The target is a protein adenylyltransferase from Limosilactobacillus.

Target sequence: MENDQFFRRFCYPNGCLKNKLEIHDAQQLATWEFQTVCQQIQLILTHAPRIGSLNDLCLVHQQLFGSIYSWAGQVRTDYDLHKRTGGMDFFAQPAATIPLAWQYIENELLQPMLKRKQPTANEYMKLLDNVNTLHPFREGNGRSTKTFLQLVAMQHHQYLHFPRHQMKLIVALNAANYQGMAEQIQLINSDDAVRNYDQEVPFNDHQQTICGHHFTSQAAYRIARDSVLFNLYEGWQPNDTDIRKALGLSN

Starting minibinder sequence: MSKSFYELYDELLERVEDLSPKASNKEIFIPLYLAFKEFNRLQRQGLSEEEKEKVIKEIIEKIDSAS

All structures and binding changes are computed rather than measured, reflecting how a structure prediction model rates each mutant's interface.

## Mutant 1

Changing binder leucine 32 to valine in helix 2 and glycine 46 to serine in the following loop leaves predicted binding about the same. Neither design docks reliably, so contacts offer no explanation. The starting design remains the parent, the best design so far.

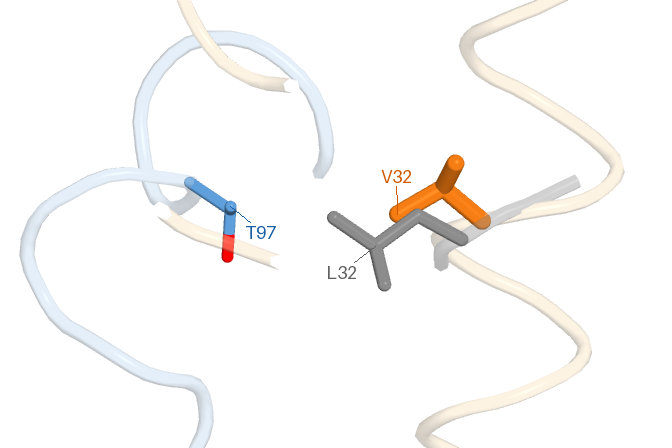
Leucine 32 to valine near target Thr97, with the old side chain gray, the new one orange and target residues blue. Each close-up shows one of several predicted models, with close polar atoms joined by dashes; the text follows the consensus of the predictions, so the two can differ.

## Mutant 2

Phenylalanine 39 to proline is predicted to impair binding and is discarded. There is still no dependable interface to inspect, but proline lacks a backbone amide hydrogen and may disrupt helix 2.

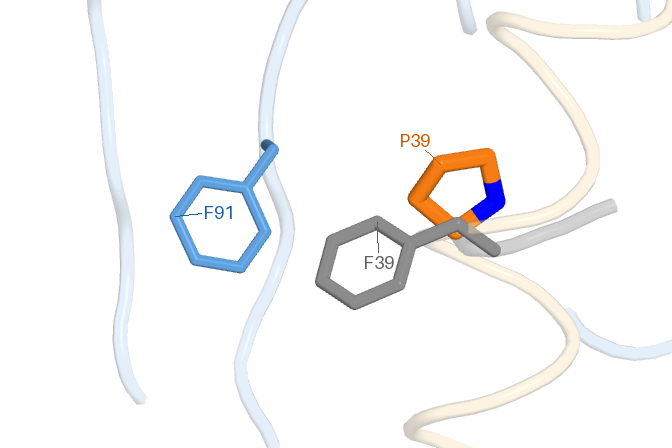
Phenylalanine 39 to proline, with target Phe91.

## Mutant 3

With arginine 41 changed to lysine in helix 2, the modelled interaction gets stronger. The binder now adopts a defined pose, in which Lys41 forms a salt bridge with target Asp129, hydrogen-bonds to the Leu173 backbone and rests against Asn174 and Ala176. Since charge is conserved, lysine's smaller tip may simply fit better. This mutant becomes the parent.

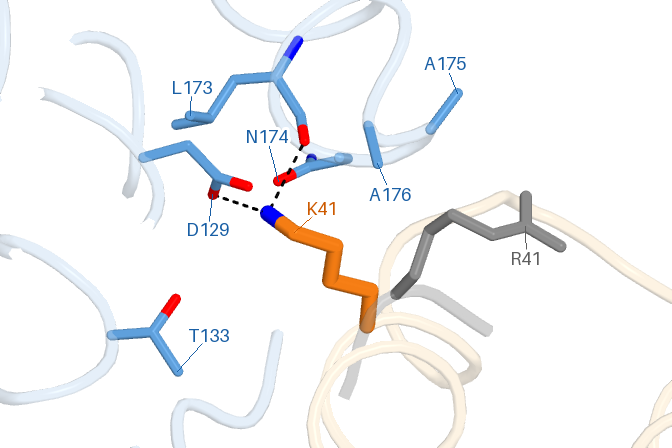
Arginine 41 to lysine, with target Asp129, Leu173, Asn174 and Ala176.

## Mutant 4

Valine 16 to serine and tyrosine 33 to glutamine together weaken the modelled interaction and are dropped. In the parent, Val16 in helix 1 touches target Thr97, while Tyr33 in helix 2 lies against target Gln93, Ala101 and Tyr104 and hydrogen-bonds to Asn130. Docking becomes uncertain, plausibly because both replacements remove nonpolar surface.

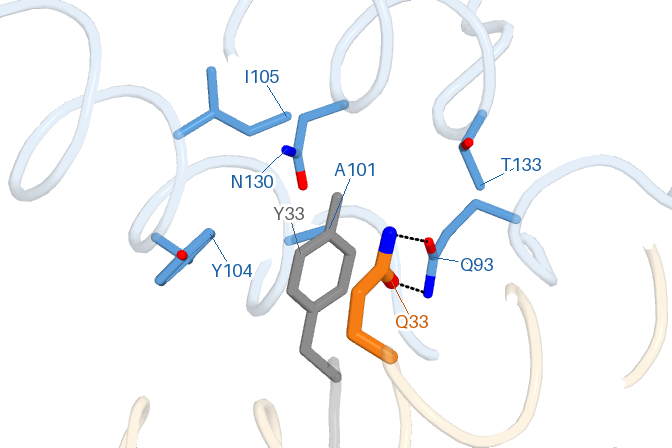
Tyrosine 33 to glutamine, with target Gln93, Ala101, Tyr104 and Asn130.

## Mutant 5

Serine 20 to tyrosine, in helix 1, is predicted to impair binding, so the parent stands. Its Ser20 hydrogen-bonds to the target's Ala96 backbone and touches Thr97. The mutant has no reliable placement, perhaps because, in this background, the ring cannot compensate for that bond.

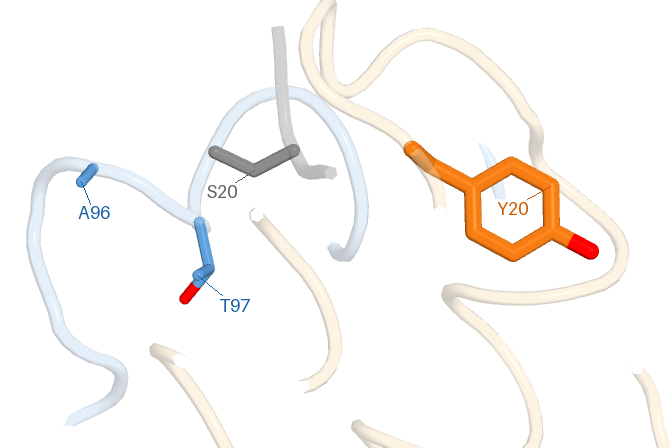
Serine 20 to tyrosine, overlaid on the parent's pose beside target Ala96 and Thr97.

## Mutant 6

Tyrosine 9 to arginine, glutamate 17 to lysine, serine 20 to tyrosine and lysine 37 to methionine are jointly predicted to improve binding, and all are kept. In helix 1, Arg9 preserves contact with target Phe91, Lys17 leaves target Ala96 for Pro94 and a salt bridge with Asp80, and Tyr20 loses serine's hydrogen bond but still touches target Thr97. In helix 2, Met37 packs against target Asp129, Asn130 and Thr133, surrendering a salt bridge to Asp129 and a hydrogen bond to Tyr178. The new charge pair may help offset these losses, though no change is isolated.

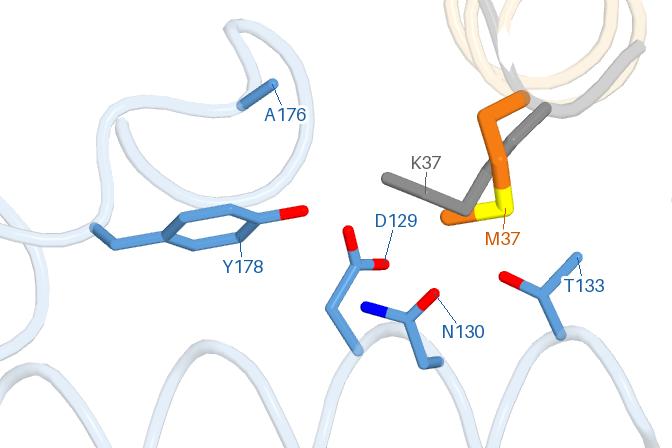
Lysine 37 to methionine, with target Asp129, Asn130, Thr133 and Tyr178.

## Mutant 7

The modelled interaction gets weaker on changing phenylalanine 29 to alanine and glutamine 43 to alanine, both in helix 2. The parent, which is retained, sets Phe29 against target Leu100 and Ala101, and Gln43 against target Asp89. Trimming both without other changes may leave too little contact to define a pose.

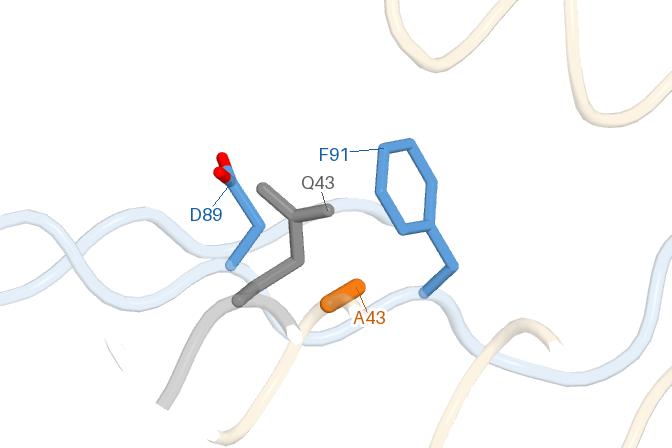
Glutamine 43 to alanine, with target Asp89 and Phe91.

## Mutant 8

Leucine 19 to glutamate, phenylalanine 29 to leucine, methionine 37 to lysine and glutamine 43 to alanine are predicted to impair binding severely. The parent's Leu19, in helix 1, has no consistent partner, but the other three meet the target around Leu100, Asn130 and Asp89, respectively. Disturbing these patches together may explain the uncertain docking, and the set is discarded.

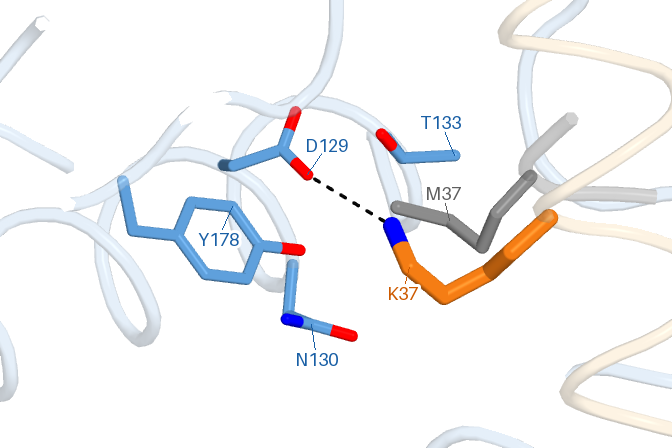
Methionine 37 to lysine, with target Asp129, Asn130 and Thr133.

## Mutant 9

Combining arginine 9 to threonine, lysine 17 to tyrosine, phenylalanine 29 to tryptophan and phenylalanine 36 to histidine weakens the modelled interaction. No clear pose survives, and the parent stays. Its Phe36 covers target Phe91 through Pro94 and Thr133, a surface that may suit polar histidine less well. Losing the salt bridge to target Asp80, or altering packing at Phe91 and Leu100, could also contribute.

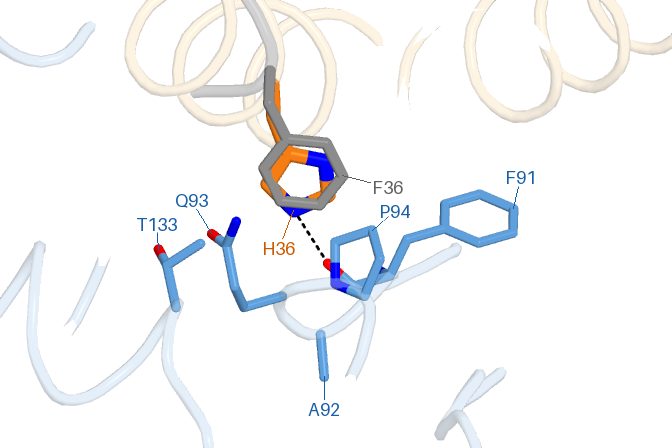
Phenylalanine 36 to histidine, with target Phe91, Ala92, Gln93, Pro94 and Thr133.

## Mutant 10

Phenylalanine 29 to alanine, asparagine 40 to alanine, leucine 42 to valine and glutamine 43 to alanine are predicted to improve binding, giving a new parent with a shifted pose. Along helix 2, Ala29 retains target Leu100 but loses Ala101, Ala40 gives up a hydrogen bond to the target's Phe91 backbone, and Val42, like leucine, makes no lasting contact. Binder Ala43 nestles against target Asp89 and Phe91, forming a backbone-to-backbone hydrogen bond with Asp89.

Two of these changes were unfavorable in mutant 7, so their effect evidently depends on position 40, 42 or both. Smaller side chains may together let the helix approach more closely.

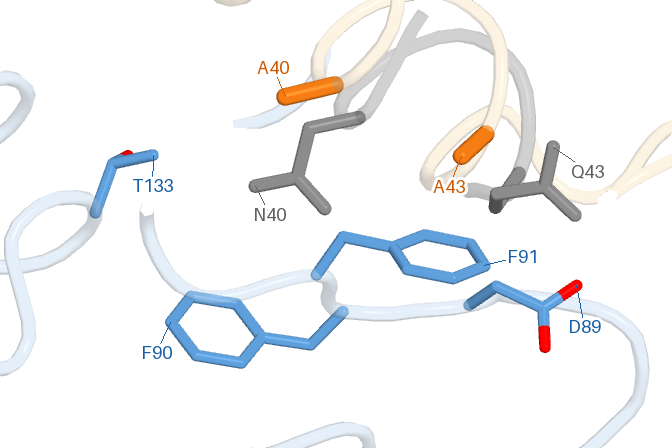
Glutamine 43 to alanine and asparagine 40 to alanine, with target Asp89, Phe90, Phe91 and Thr133.

## Mutant 11

With arginine 9 to phenylalanine, methionine 37 to tyrosine, glutamine 45 to valine and lysine 52 to arginine, the modelled interaction gets much weaker. None is kept. The parent's Arg9 only grazes the target, but its Met37 meets target Asn130 and Thr133, and its loop residue Gln45 hydrogen-bonds to the target's Asn174 backbone. Its Lys52, in helix 3, engages target Gly87 and Asp89. Crowding or lost polar bonds could each unsettle the pose.

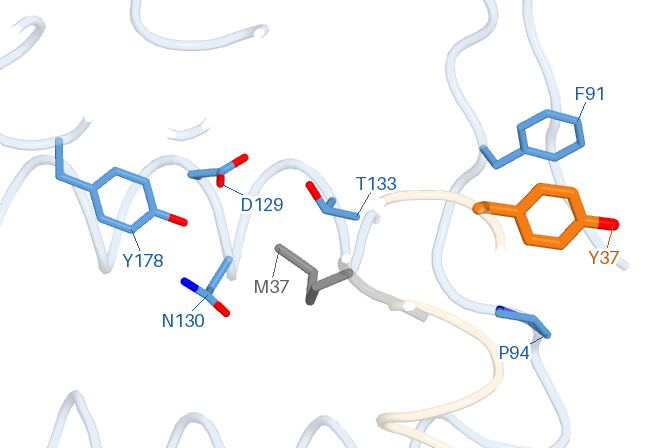
Methionine 37 to tyrosine, overlaid on the parent's pose near target Asp129, Asn130 and Thr133.

## Mutant 12

Lysine 57 to isoleucine leaves predicted binding essentially unchanged and is not adopted. Neither side chain at this helix 3 position consistently reaches the target, which probably explains the indifference, although some contacts rearrange elsewhere.

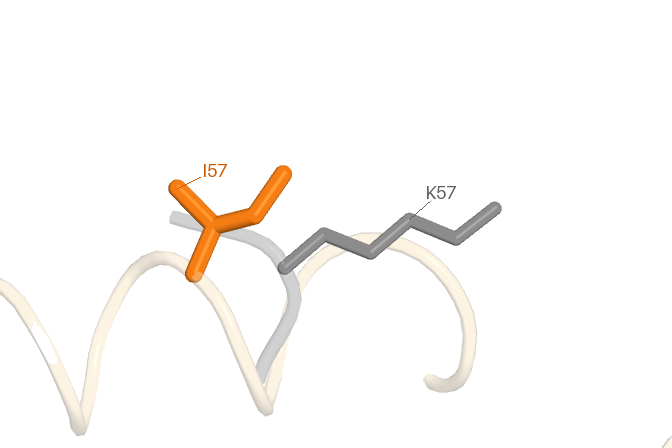
Lysine 57 to isoleucine, with the parent overlaid on the mutant's pose and no target residue nearby.

## Mutant 13

Alanine 40 to methionine with arginine 44 to histidine is predicted to impair binding greatly, and both are rejected. The parent's Ala40 only brushes the target, whereas its Arg44 forms a salt bridge with target Asp129 and hydrogen-bonds to Thr133 and the backbones of Asp89, Leu173 and Asn174. Docking becomes unreliable: histidine probably cannot span this network, and methionine may lack room.

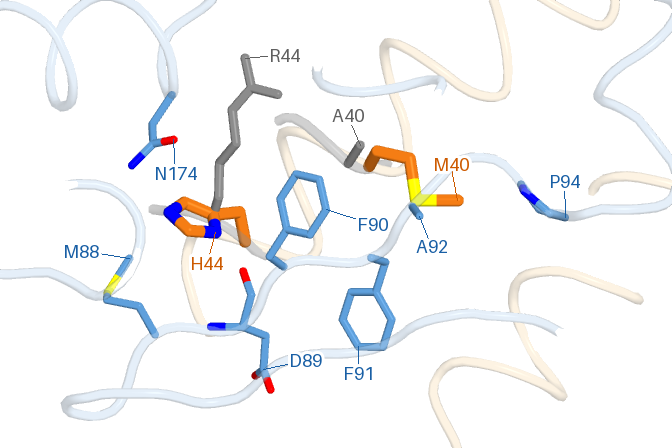
Arginine 44 to histidine and alanine 40 to methionine, with target Asp89, Phe91 and Asn174.

## Mutant 14

Changing asparagine 25 to valine and alanine 43 to histidine makes the modelled interaction far weaker, leaving the parent in place. Its Asn25, in a loop, scarcely reaches target Leu100, while its Ala43 bonds to the target's Asp89 backbone. A bulky ring could block that approach and explain the ill-defined pose, although the two changes are not separated.

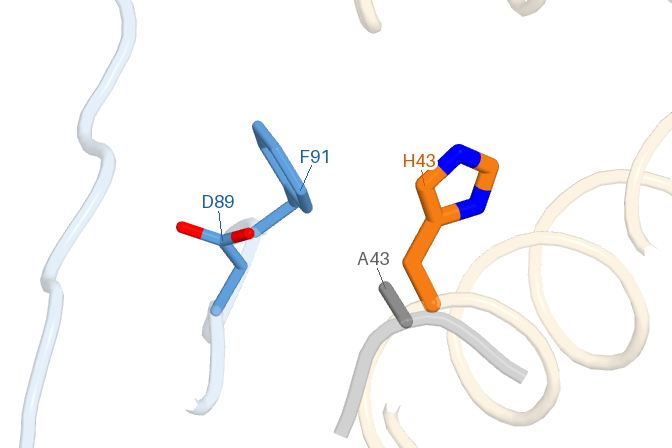
Alanine 43 to histidine, with target Asp89 and Phe91.

## Mutant 15

On its own, arginine 44 to tyrosine is predicted to impair binding sharply. The mutant lacks a convincing pose and is discarded. Tyrosine offers neither a positive charge for target Asp129 nor arginine's multiple hydrogen-bond donors, suggesting that this network anchors helix 2.

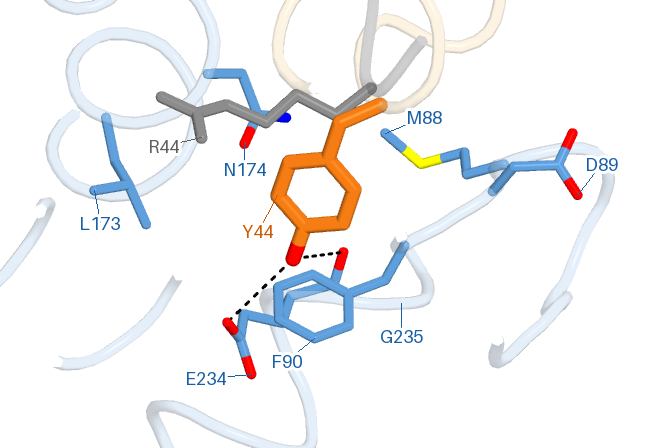
Arginine 44 to tyrosine, with target Asp89, Leu173 and Asn174.

## Mutant 16

Reverting methionine 37 to lysine weakens the modelled interaction, so methionine stays. Lysine regains the salt bridge with target Asp129 and still touches Thr133, but loses Asn130. Neutral packing may be preferable because the parent's Arg44 already pairs with that aspartate.

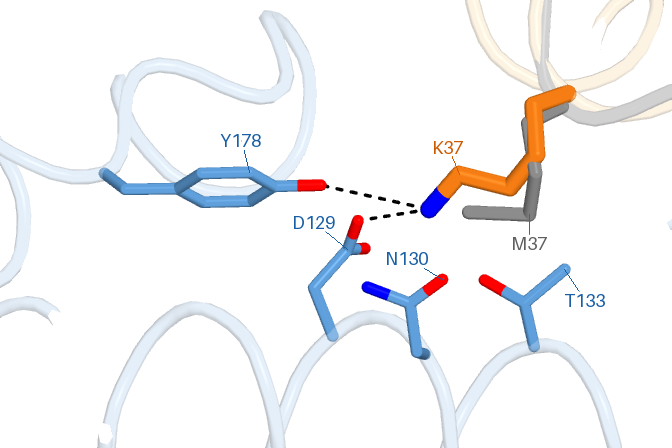
Methionine 37 to lysine, with target Asp129, Asn130, Thr133 and Tyr178.

## Mutant 17

When glycine 46 changes to aspartate, the modelled interaction gets much stronger, and the mutant becomes the parent. Glycine only skims target Gly87 and Met88, whereas aspartate rests against Met88 and may stiffen the loop. Elsewhere, binder Tyr6 gains hydrogen bonds to target Arg84 and Asp89, and binder Arg9 regains target Phe91, while helix 2 sheds some packing. The benefit may therefore be partly indirect.

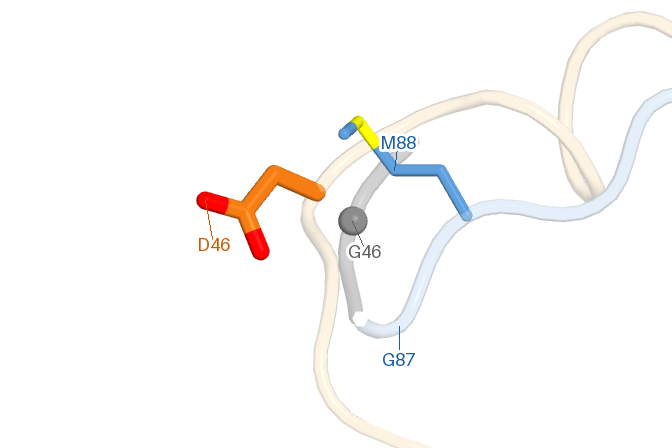
Glycine 46 to aspartate, with target Gly87 and Met88.

## Mutant 18

Phenylalanine 5 to tyrosine and alanine 29 to glycine are together predicted to improve binding, and both are kept. In helix 1, position 5 trades packing against target Phe91 for a hydrogen bond to Asp89, while position 29 remains marginal to target Leu100. Binder Arg9 gains a salt bridge with target Asp89, albeit near the like-charged Arg84. These gains may outweigh losses elsewhere, including the salt bridge between binder Lys26 and target Glu108.

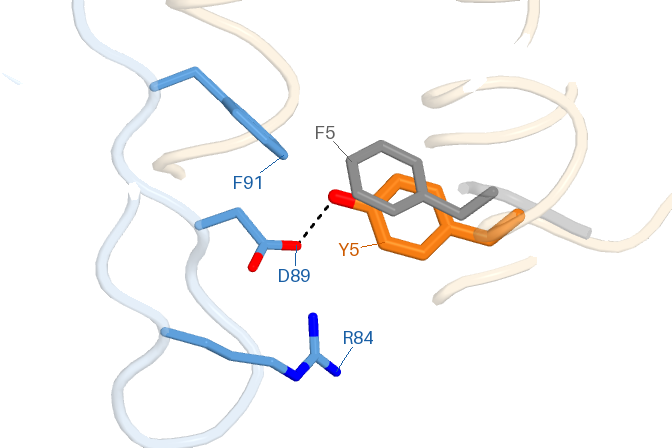
Phenylalanine 5 to tyrosine, with target Arg84, Asp89 and Phe91.

## The resulting design

Mutant 18 is the best design overall, with far stronger predicted binding than the start.

Final sequence: MSKSYYELRDELLERVKDLYPKASNKEIGIPLYLAFMEFAKVARQDLSEEEKEKVIKEIIEKIDSAS

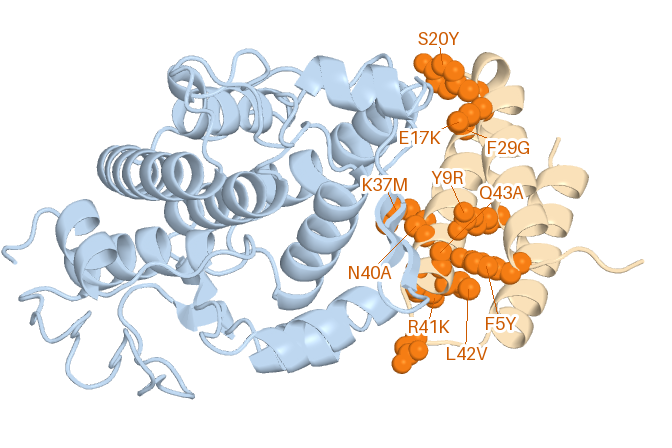
The final complex, with the target pale blue, the binder pale orange and side chains that differ from the start as orange spheres.

The predictions favor an interface carried by binder helix 2: aromatic rings at 33 and 36 for the target surface around Tyr104 and Pro94, methionine over lysine at 37, lysine at 41, and arginine at 44 to link target Asp129 with nearby backbone groups. Small residues at 40 and 43 appear to permit backbone pairing with target Asp89, and aspartate is strongly preferred to glycine at 46. Helix 1 adds tyrosines at 5 and 6 for hydrogen bonding and positive charges at 9 and 17 for target Asp89 and Asp80, though none is tested alone.

The predictions disfavor proline within helix 2 and replacement of binder Arg44. On the less direct evidence of combined changes, they also disfavor smaller polar residues at 33 or 36 and bulky ones at 40 or 43.